Changing a minibinder against a GRAM domain-containing protein

The target is a GRAM domain-containing protein.

Target sequence: MEDLRQDEYVIFQRIHANWLRGLEGVGGRLFLTNQRLIFVPHSLNFQTESVQIELWGMSKIEKHQTWGLIPNGIKITLETGHVFKFIVWNRSKIIREIIYAKRTDDIIPG

Starting binder: GLSRAQRRLIRRLKRILKRIIRRLIRKGRKKKKAKGGDDEEDLFDTDSPLYEIAFILLNLIFPYVVPGVNTDDMTPEQGFLLILNAP

Predicted complex (target, then binder):
Amino acid sequence: MEDLRQDEYVIFQRIHANWLRGLEGVGGRLFLTNQRLIFVPHSLNFQTESVQIELWGMSKIEKHQTWGLIPNGIKITLETGHVFKFIVWNRSKIIREIIYAKRTDDIIPG
Amino acid sequence: GLSRAQRRLIRRLKRILKRIIRRLIRKGRKKKKAKGGDDEEDLFDTDSPLYEIAFILLNLIFPYVVPGVNTDDMTPEQGFLLILNAP
């Protein structure tokens, strides 16, 4: 269940992803809006929290190979220095869409 | 290289993943009949809990089962099909 803001719309939805939290991988789905990247864990049996990342707060978006072994990783670094790592397929499209949405968001006031 | 134990583990995981993929395709064909879809996404039951297990296994073993294939422009479903067709 997504709480969209008044001027927020979905760009892609329900992309299967694993969120890497330290050594633990959390399965779920990624959503991209014109304002945020949202990860929703699929399991209710864990202490689940959605992860919401403001596009304006991202400083770097890059391909990442997890532990030197698992391809298909994306690493997002925030302006604060905080890092999020996801395992996804179709990385080029996903990165391209995040970058495009971020650039568009930078033009439209908040 | 991979050790003998690692190769044995990957072969075992490949067999497990193939079984799950076939089940996801069987379930997806039932949904396809109800909705009339016809693309690769429609072939798989992507809402199944088995899909999440398959996704984890795919990410773990794909580079060893289908080496040298760039996945940056590939969907997980295309990856599943390459696993099924791997020797």

Every structure and outcome here reflects a computer model's view of the interface, not a laboratory measurement.

Problem: The first trial makes D38K in a binder loop, where D38 has no lasting contact with the target. Which way is affinity predicted to shift?

Solution: Neither way. K38 also makes no lasting contact, which probably explains why reversing the charge matters little. The starting binder remains the parent sequence, the best design so far, which is replaced only when a trial improves on it.

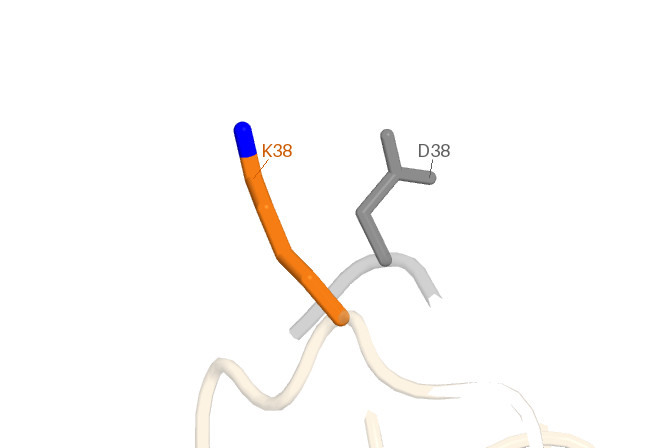
D38K, with no target residue near enough to draw; close-ups show old side chains in gray, new ones in orange and target residues in blue. Here and below, any dashes link polar atoms that lie close in one sampled model; the text counts only contacts that most of the models share.

Problem: Binder L58, in helix 2, rests against target W89. Binder loop residue D72 forms salt bridges with target K63 and R91 and backbone hydrogen bonds with R91 and S92. Is L58F+D72N deleterious to binding?

Solution: Yes, it is predicted to be severely deleterious, and the binder can no longer be placed reliably. Losing the negative charge or crowding target W89 could be responsible, but the trial does not separate them.

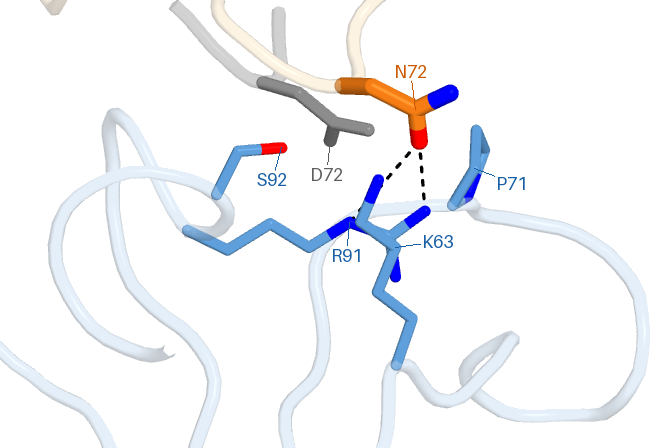
D72N with target K63, P71, R91 and S92.

Problem: Binder G79, in helix 3, just grazes target W89. What does G79L do to affinity?

Solution: It sharply lowers predicted affinity, and no dependable bound arrangement emerges. There may be no room for a leucine side chain so close to the tryptophan.

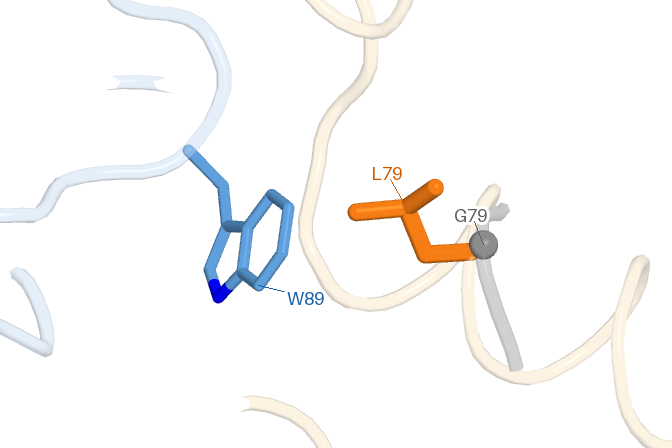
G79L with target W89.

Problem: Binder D72 pairs with the positive charges of target K63 and R91. Could you say whether D72E is a favourable change?

Solution: It is predicted to be unfavourable. E72 keeps the salt bridges and backbone bonds and adds a hydrogen bond to target S92, but loses the packing against K63 and R91. The shorter aspartate seems to fit more snugly.

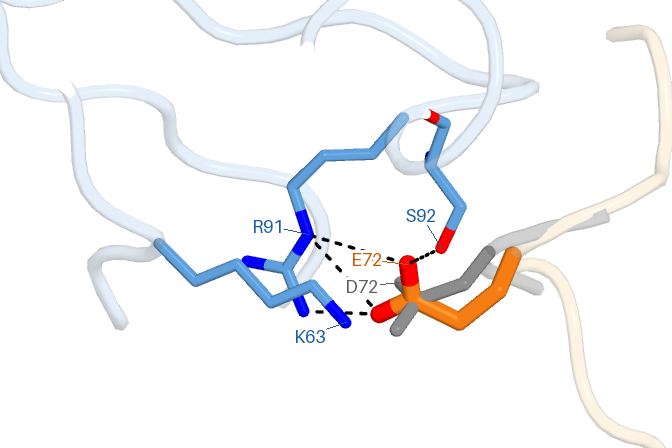
D72E with target K63, R91 and S92.

Problem: Binder loop residue E40 has no stable target contact, while P63, in helix 2, lies against target P71. Is E40D+P63I expected to enhance or reduce affinity?

Solution: It is expected to enhance it, and both changes enter the parent sequence. D40 still has no stable partner, and I63 only brushes target L69 and P71. These contacts do not explain the gain, and neither change can be credited alone.

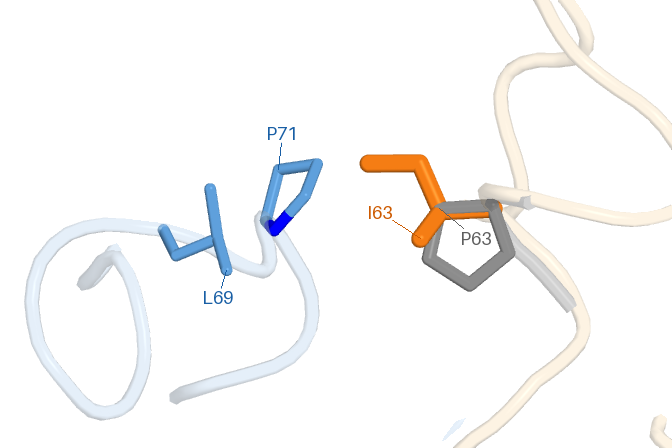
P63I with target L69 and P71.

Problem: Binder F62, in helix 2, leans on target W89. In which direction does F62Q move affinity?

Solution: Neither; predicted affinity is about the same. Q62 only skims target I70, N72 and W89, and binder D72 stops packing against target R91. New contacts from binder N70 to target P71, and from binder T71 to target P71 and N72, may compensate.

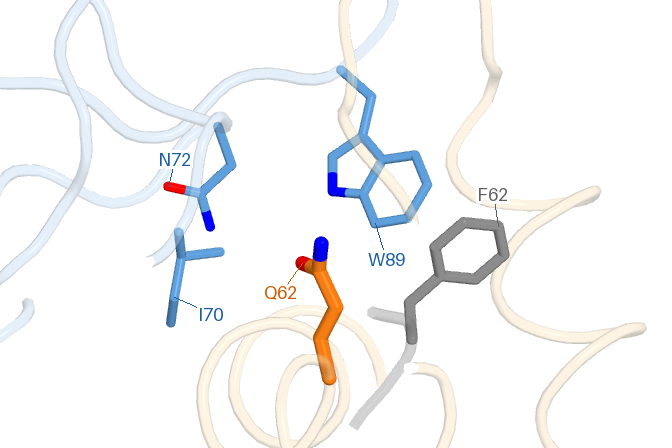
F62Q with target I70, N72 and W89.

Problem: Binder F55, in helix 2, lies across target H16, A17, N18 and W89. Is F55S deleterious?

Solution: No, it is predicted to be neutral. S55 hydrogen-bonds to target W89, and binder I56 settles against target N18. Binder N59 trades its contact with target I87 and bond to W89 for packing against W89 and a bond to the V88 backbone. These adjustments may offset the missing ring.

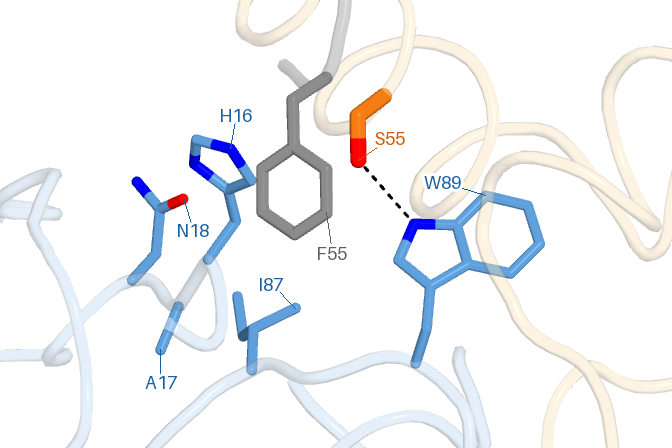
F55S with target H16, A17, N18, I87 and W89.

Problem: Binder E52, in helix 2, touches and hydrogen-bonds to target H42, while binder F55 covers target H16, A17, N18 and W89. What does E52L+F55V do to affinity?

Solution: Predicted affinity falls steeply, leaving no trustworthy model of the complex. Neither new side chain can form hydrogen bonds, so losing a polar contact and the ring together may leave nothing to compensate. Each change's share is unknown.

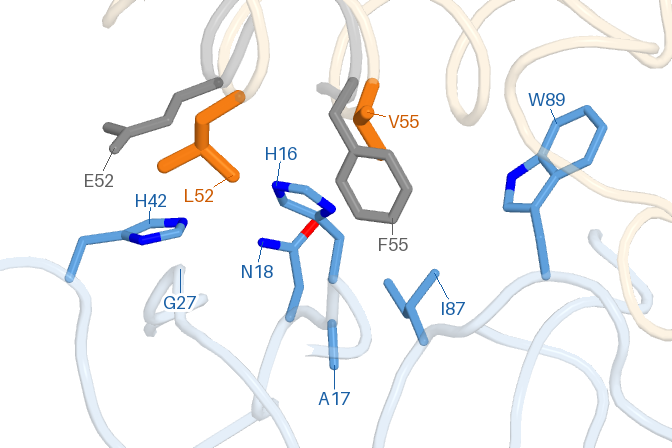
E52L+F55V laid onto the parent sequence's pose, with target H16, A17, N18, H42 and W89.

Problem: Binder loop residue T75 makes only glancing contact with target W89 and N90. Would T75V be favourable for binding?

Solution: It is predicted to be neither favourable nor harmful. The similarly sized valine makes the same light contacts, suggesting that the hydroxyl is dispensable. Binder E52 loses its hydrogen bond to target H42 without evident cost.

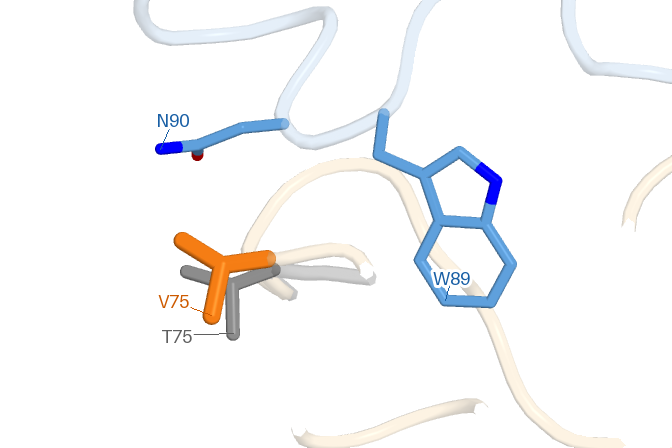
T75V with target W89 and N90.

Problem: Binder loop residue D47 forms a salt bridge with target R14. Should D47Q enhance or reduce affinity?

Solution: It is expected to do neither. Q47 gives up the bridge and only grazes target R29. Perhaps this ion pair is worth little because water competes for both charges.

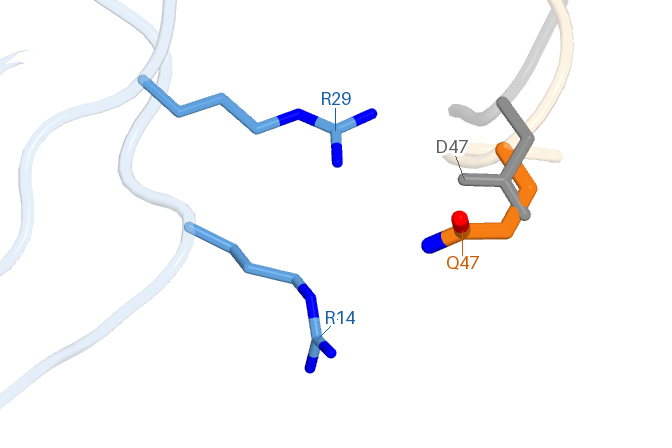
D47Q with target R14 and R29.

Problem: Binder N59, in helix 2, hydrogen-bonds to target N18 and W89 and touches I87. Binder P76, in helix 3, sits against target W89. Which way does N59E+P76M shift affinity?

Solution: Downward, according to the prediction. E59 retains only the bond to target W89, M76 contacts target H16 and W89, and binder F55 loses its packing against that tryptophan. The fit around it may be disturbed, though either change could be the cause.

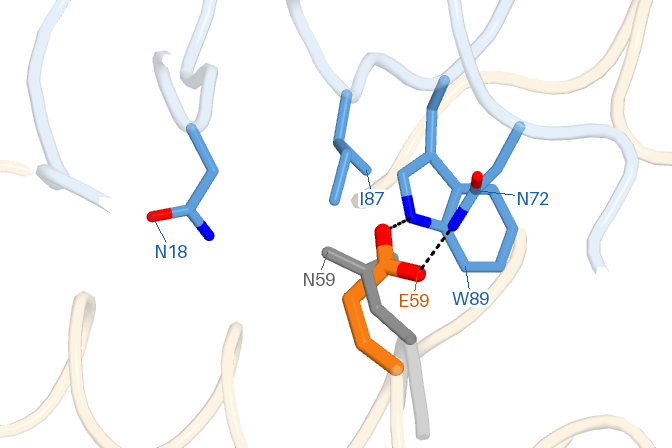
N59E with target N18, N72, I87 and W89.

Problem: Binder I56, in helix 2, scarcely reaches target N18. Is I56R deleterious to binding?

Solution: No, it is predicted to be advantageous, and it joins the parent sequence. R56 hydrogen-bonds to the backbone of target G25, and binder E52 gains a bond to target N18. Arginine's length and donor groups probably let it engage a backbone carbonyl that isoleucine cannot.

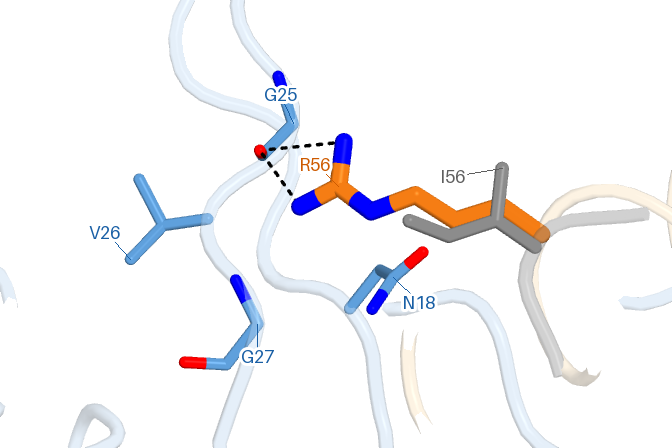
I56R with target N18, G25, V26 and G27.

Problem: Binder D40 has no persistent target contact, and R56 bonds to the backbone of target G25. What does D40E+R56I do to affinity?

Solution: It lowers predicted affinity. Neither E40 nor I56 holds a target contact, and target N18 bonds to binder N59 in place of binder E52. Losing the arginine is the likelier cause, since the previous trial isolates its benefit.

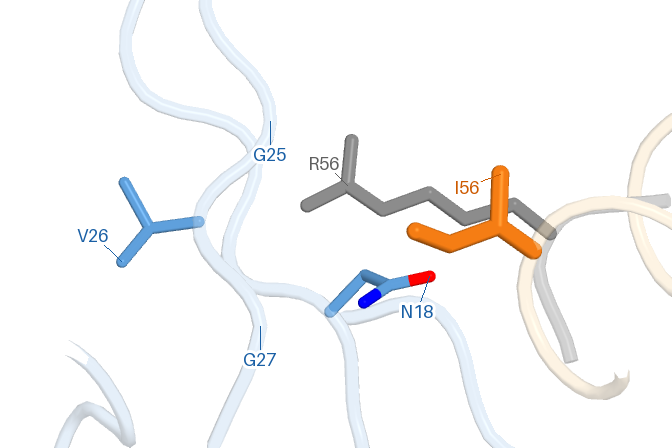
R56I with target N18, G25, V26 and G27.

Problem: Binder loop residue M74 rests on target W89 and shares a backbone hydrogen bond with target N90. Could you say whether M74Y favours binding?

Solution: The prediction is neutral. Y74 preserves both interactions, probably because the backbone bond needs no particular side chain and either residue offers a surface for the tryptophan.

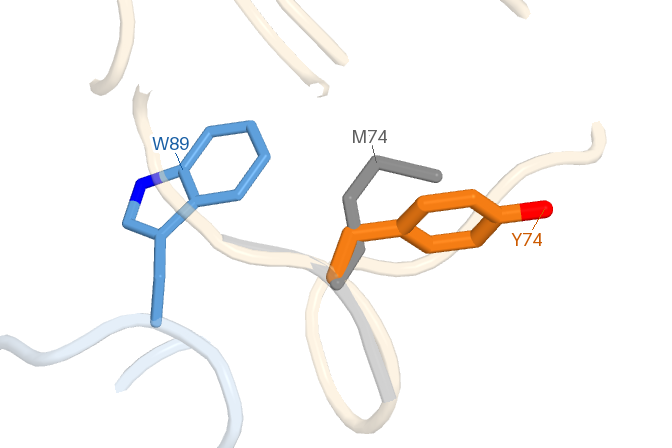
M74Y with target W89.

Problem: The ring of binder F55 meets target H16, A17, N18 and W89. Is F55Y expected to be affinity-enhancing or affinity-reducing?

Solution: It is expected to be neither. Y55 keeps that packing and adds hydrogen bonds to the backbone of target H16 and I87. They may only repay the cost of taking the hydroxyl out of water.

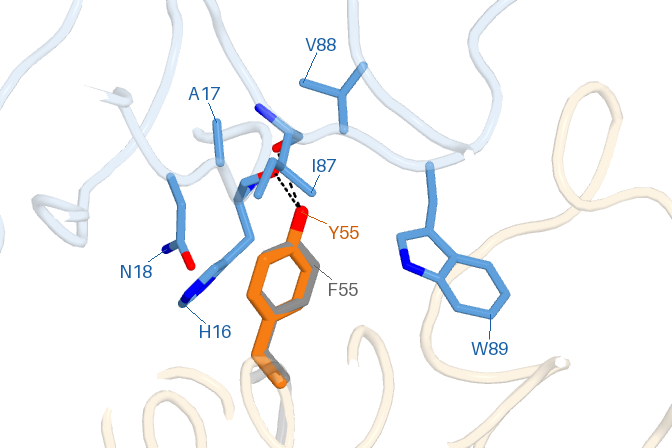
F55Y with target H16, A17, N18, I87, V88 and W89.

Problem: Binder D47 now forms salt bridges with target R14 and R29, and binder Y51, in helix 2, lies against target H16. In which direction does D47L+Y51F shift affinity?

Solution: Predicted affinity drops far, and the binder's placement becomes uncertain. Since D47Q is tolerated, lost charge alone is an unlikely explanation. A nonpolar leucine beside the arginines, the missing tyrosine hydroxyl, or both may be responsible.

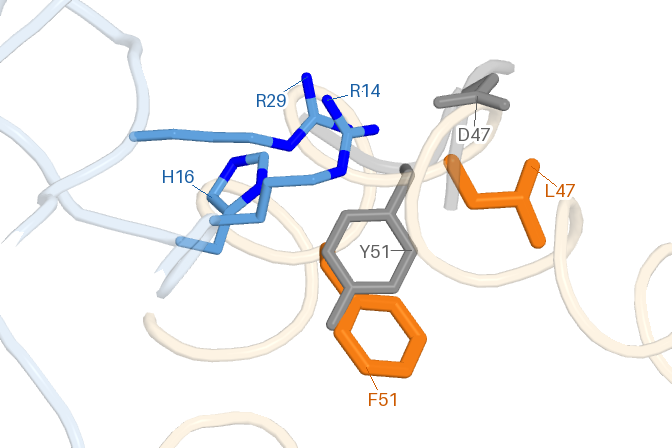
D47L+Y51F laid onto the parent sequence's pose, with target R14, H16 and R29.

Problem: Binder R56 reaches the backbone of target G25. Is R56Q deleterious?

Solution: Yes, predicted binding weakens. Q56 loses that bond and only brushes target N18. Also gone are the bonds from binder E52 to target N18 and from binder T71 to target N90, along with binder D72's packing against target R91. Glutamine is polar but apparently too short to stand in for arginine.

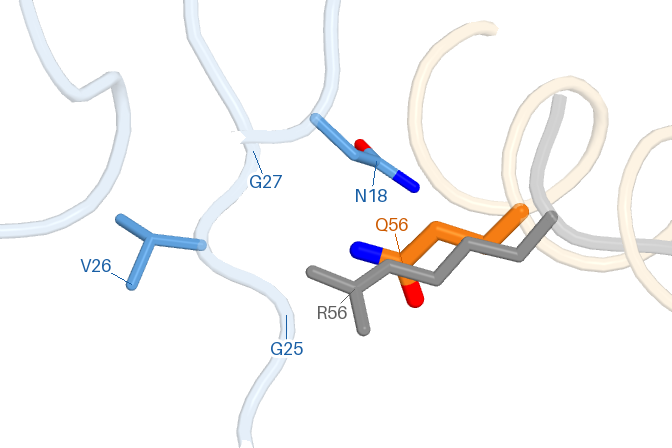
R56Q with target N18, G25, V26 and G27.

Problem: Binder L58 presses against target W89. What does L58A do to affinity?

Solution: It raises predicted affinity and is carried into the parent sequence. A58 still contacts target W89, binder R56 now rests against target N18, and binder N59 gains a backbone hydrogen bond to target N72. A smaller side chain may let helix 2 settle closer, which also fits the poor result of the pair containing L58F.

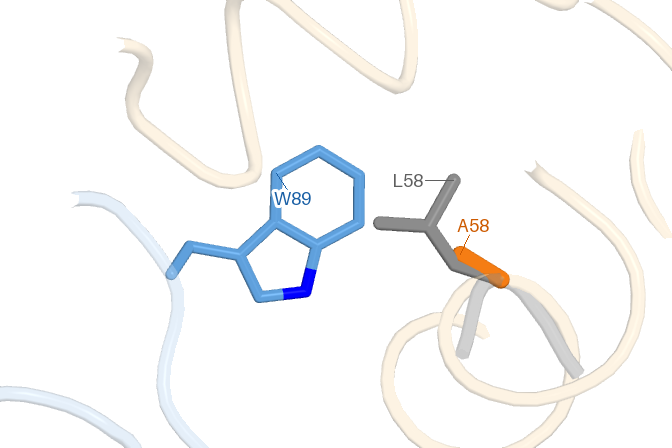
L58A with target W89.

Problem: Binder E52 now hydrogen-bonds to target H16, N18 and H42, while binder L60, in helix 2, lightly touches target I70. Is E52R+L60E favourable for binding?

Solution: It is predicted to be neutral. R52 stays against target H42 but loses those bonds and approaches the like-charged target R29. Binder F55 and R56 also lose their packing against target N18. In return, binder E60 bonds to target W67, binder T46 bonds to target H16, and binder I63 meets target I70. The gains and losses may cancel.

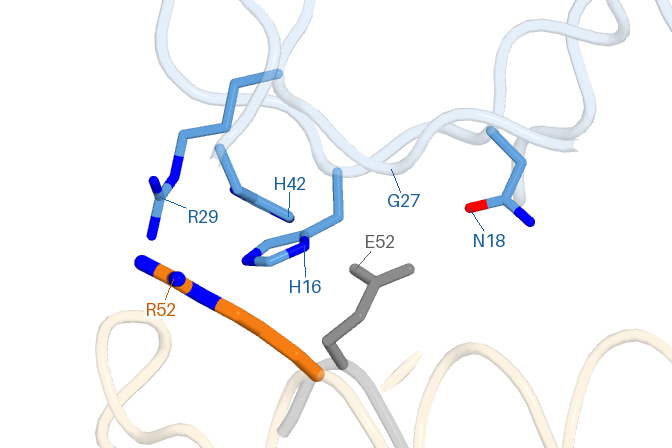
E52R with target H16, N18, G27, R29 and H42.

The best design carries E40D+I56R+L58A+P63I. Its interface is modelled with confidence, and it is predicted to be far better than the starting binder.

Final sequence: GLSRAQRRLIRRLKRILKRIIRRLIRKGRKKKKAKGGDDDEDLFDTDSPLYEIAFRLANLIFIYVVPGVNTDDMTPEQGFLLILNAP

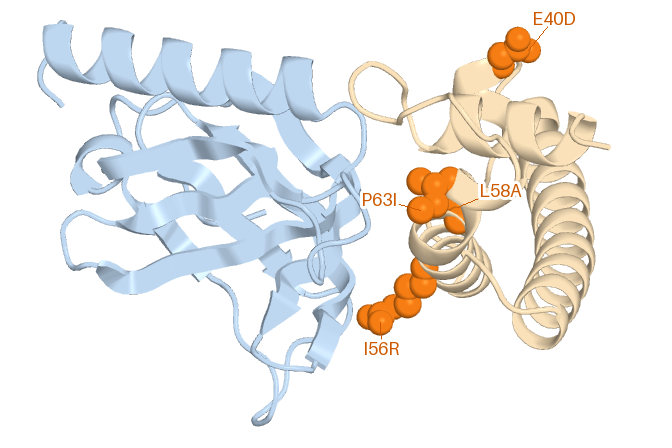
The final complex, with the target in pale blue, the binder in pale orange and side chains that differ from the start as orange spheres.

The predictions favour a binder that surrounds target W89 without crowding it. Binder F55, A58, F62, T71, M74 and P76 supply the packing, and N59 adds a hydrogen bond. Small residues are preferred at binder positions 58 and 79, whereas 55 tolerates serine or tyrosine, 62 glutamine and 74 tyrosine.

Around this centre, the predictions favour a short acidic side chain at binder position 72, facing target K63 and R91, and arginine at binder position 56, reaching the backbone of target G25. Binder D40 and I63 are supported only as a pair. Polar residues look safest at binder positions 47 and 52, although the evidence against leucine at each comes from paired changes. The binder changes to avoid are G79L, D72E and replacing R56 with isoleucine or glutamine, along with the combinations L58F+D72N, E52L+F55V, D47L+Y51F and N59E+P76M.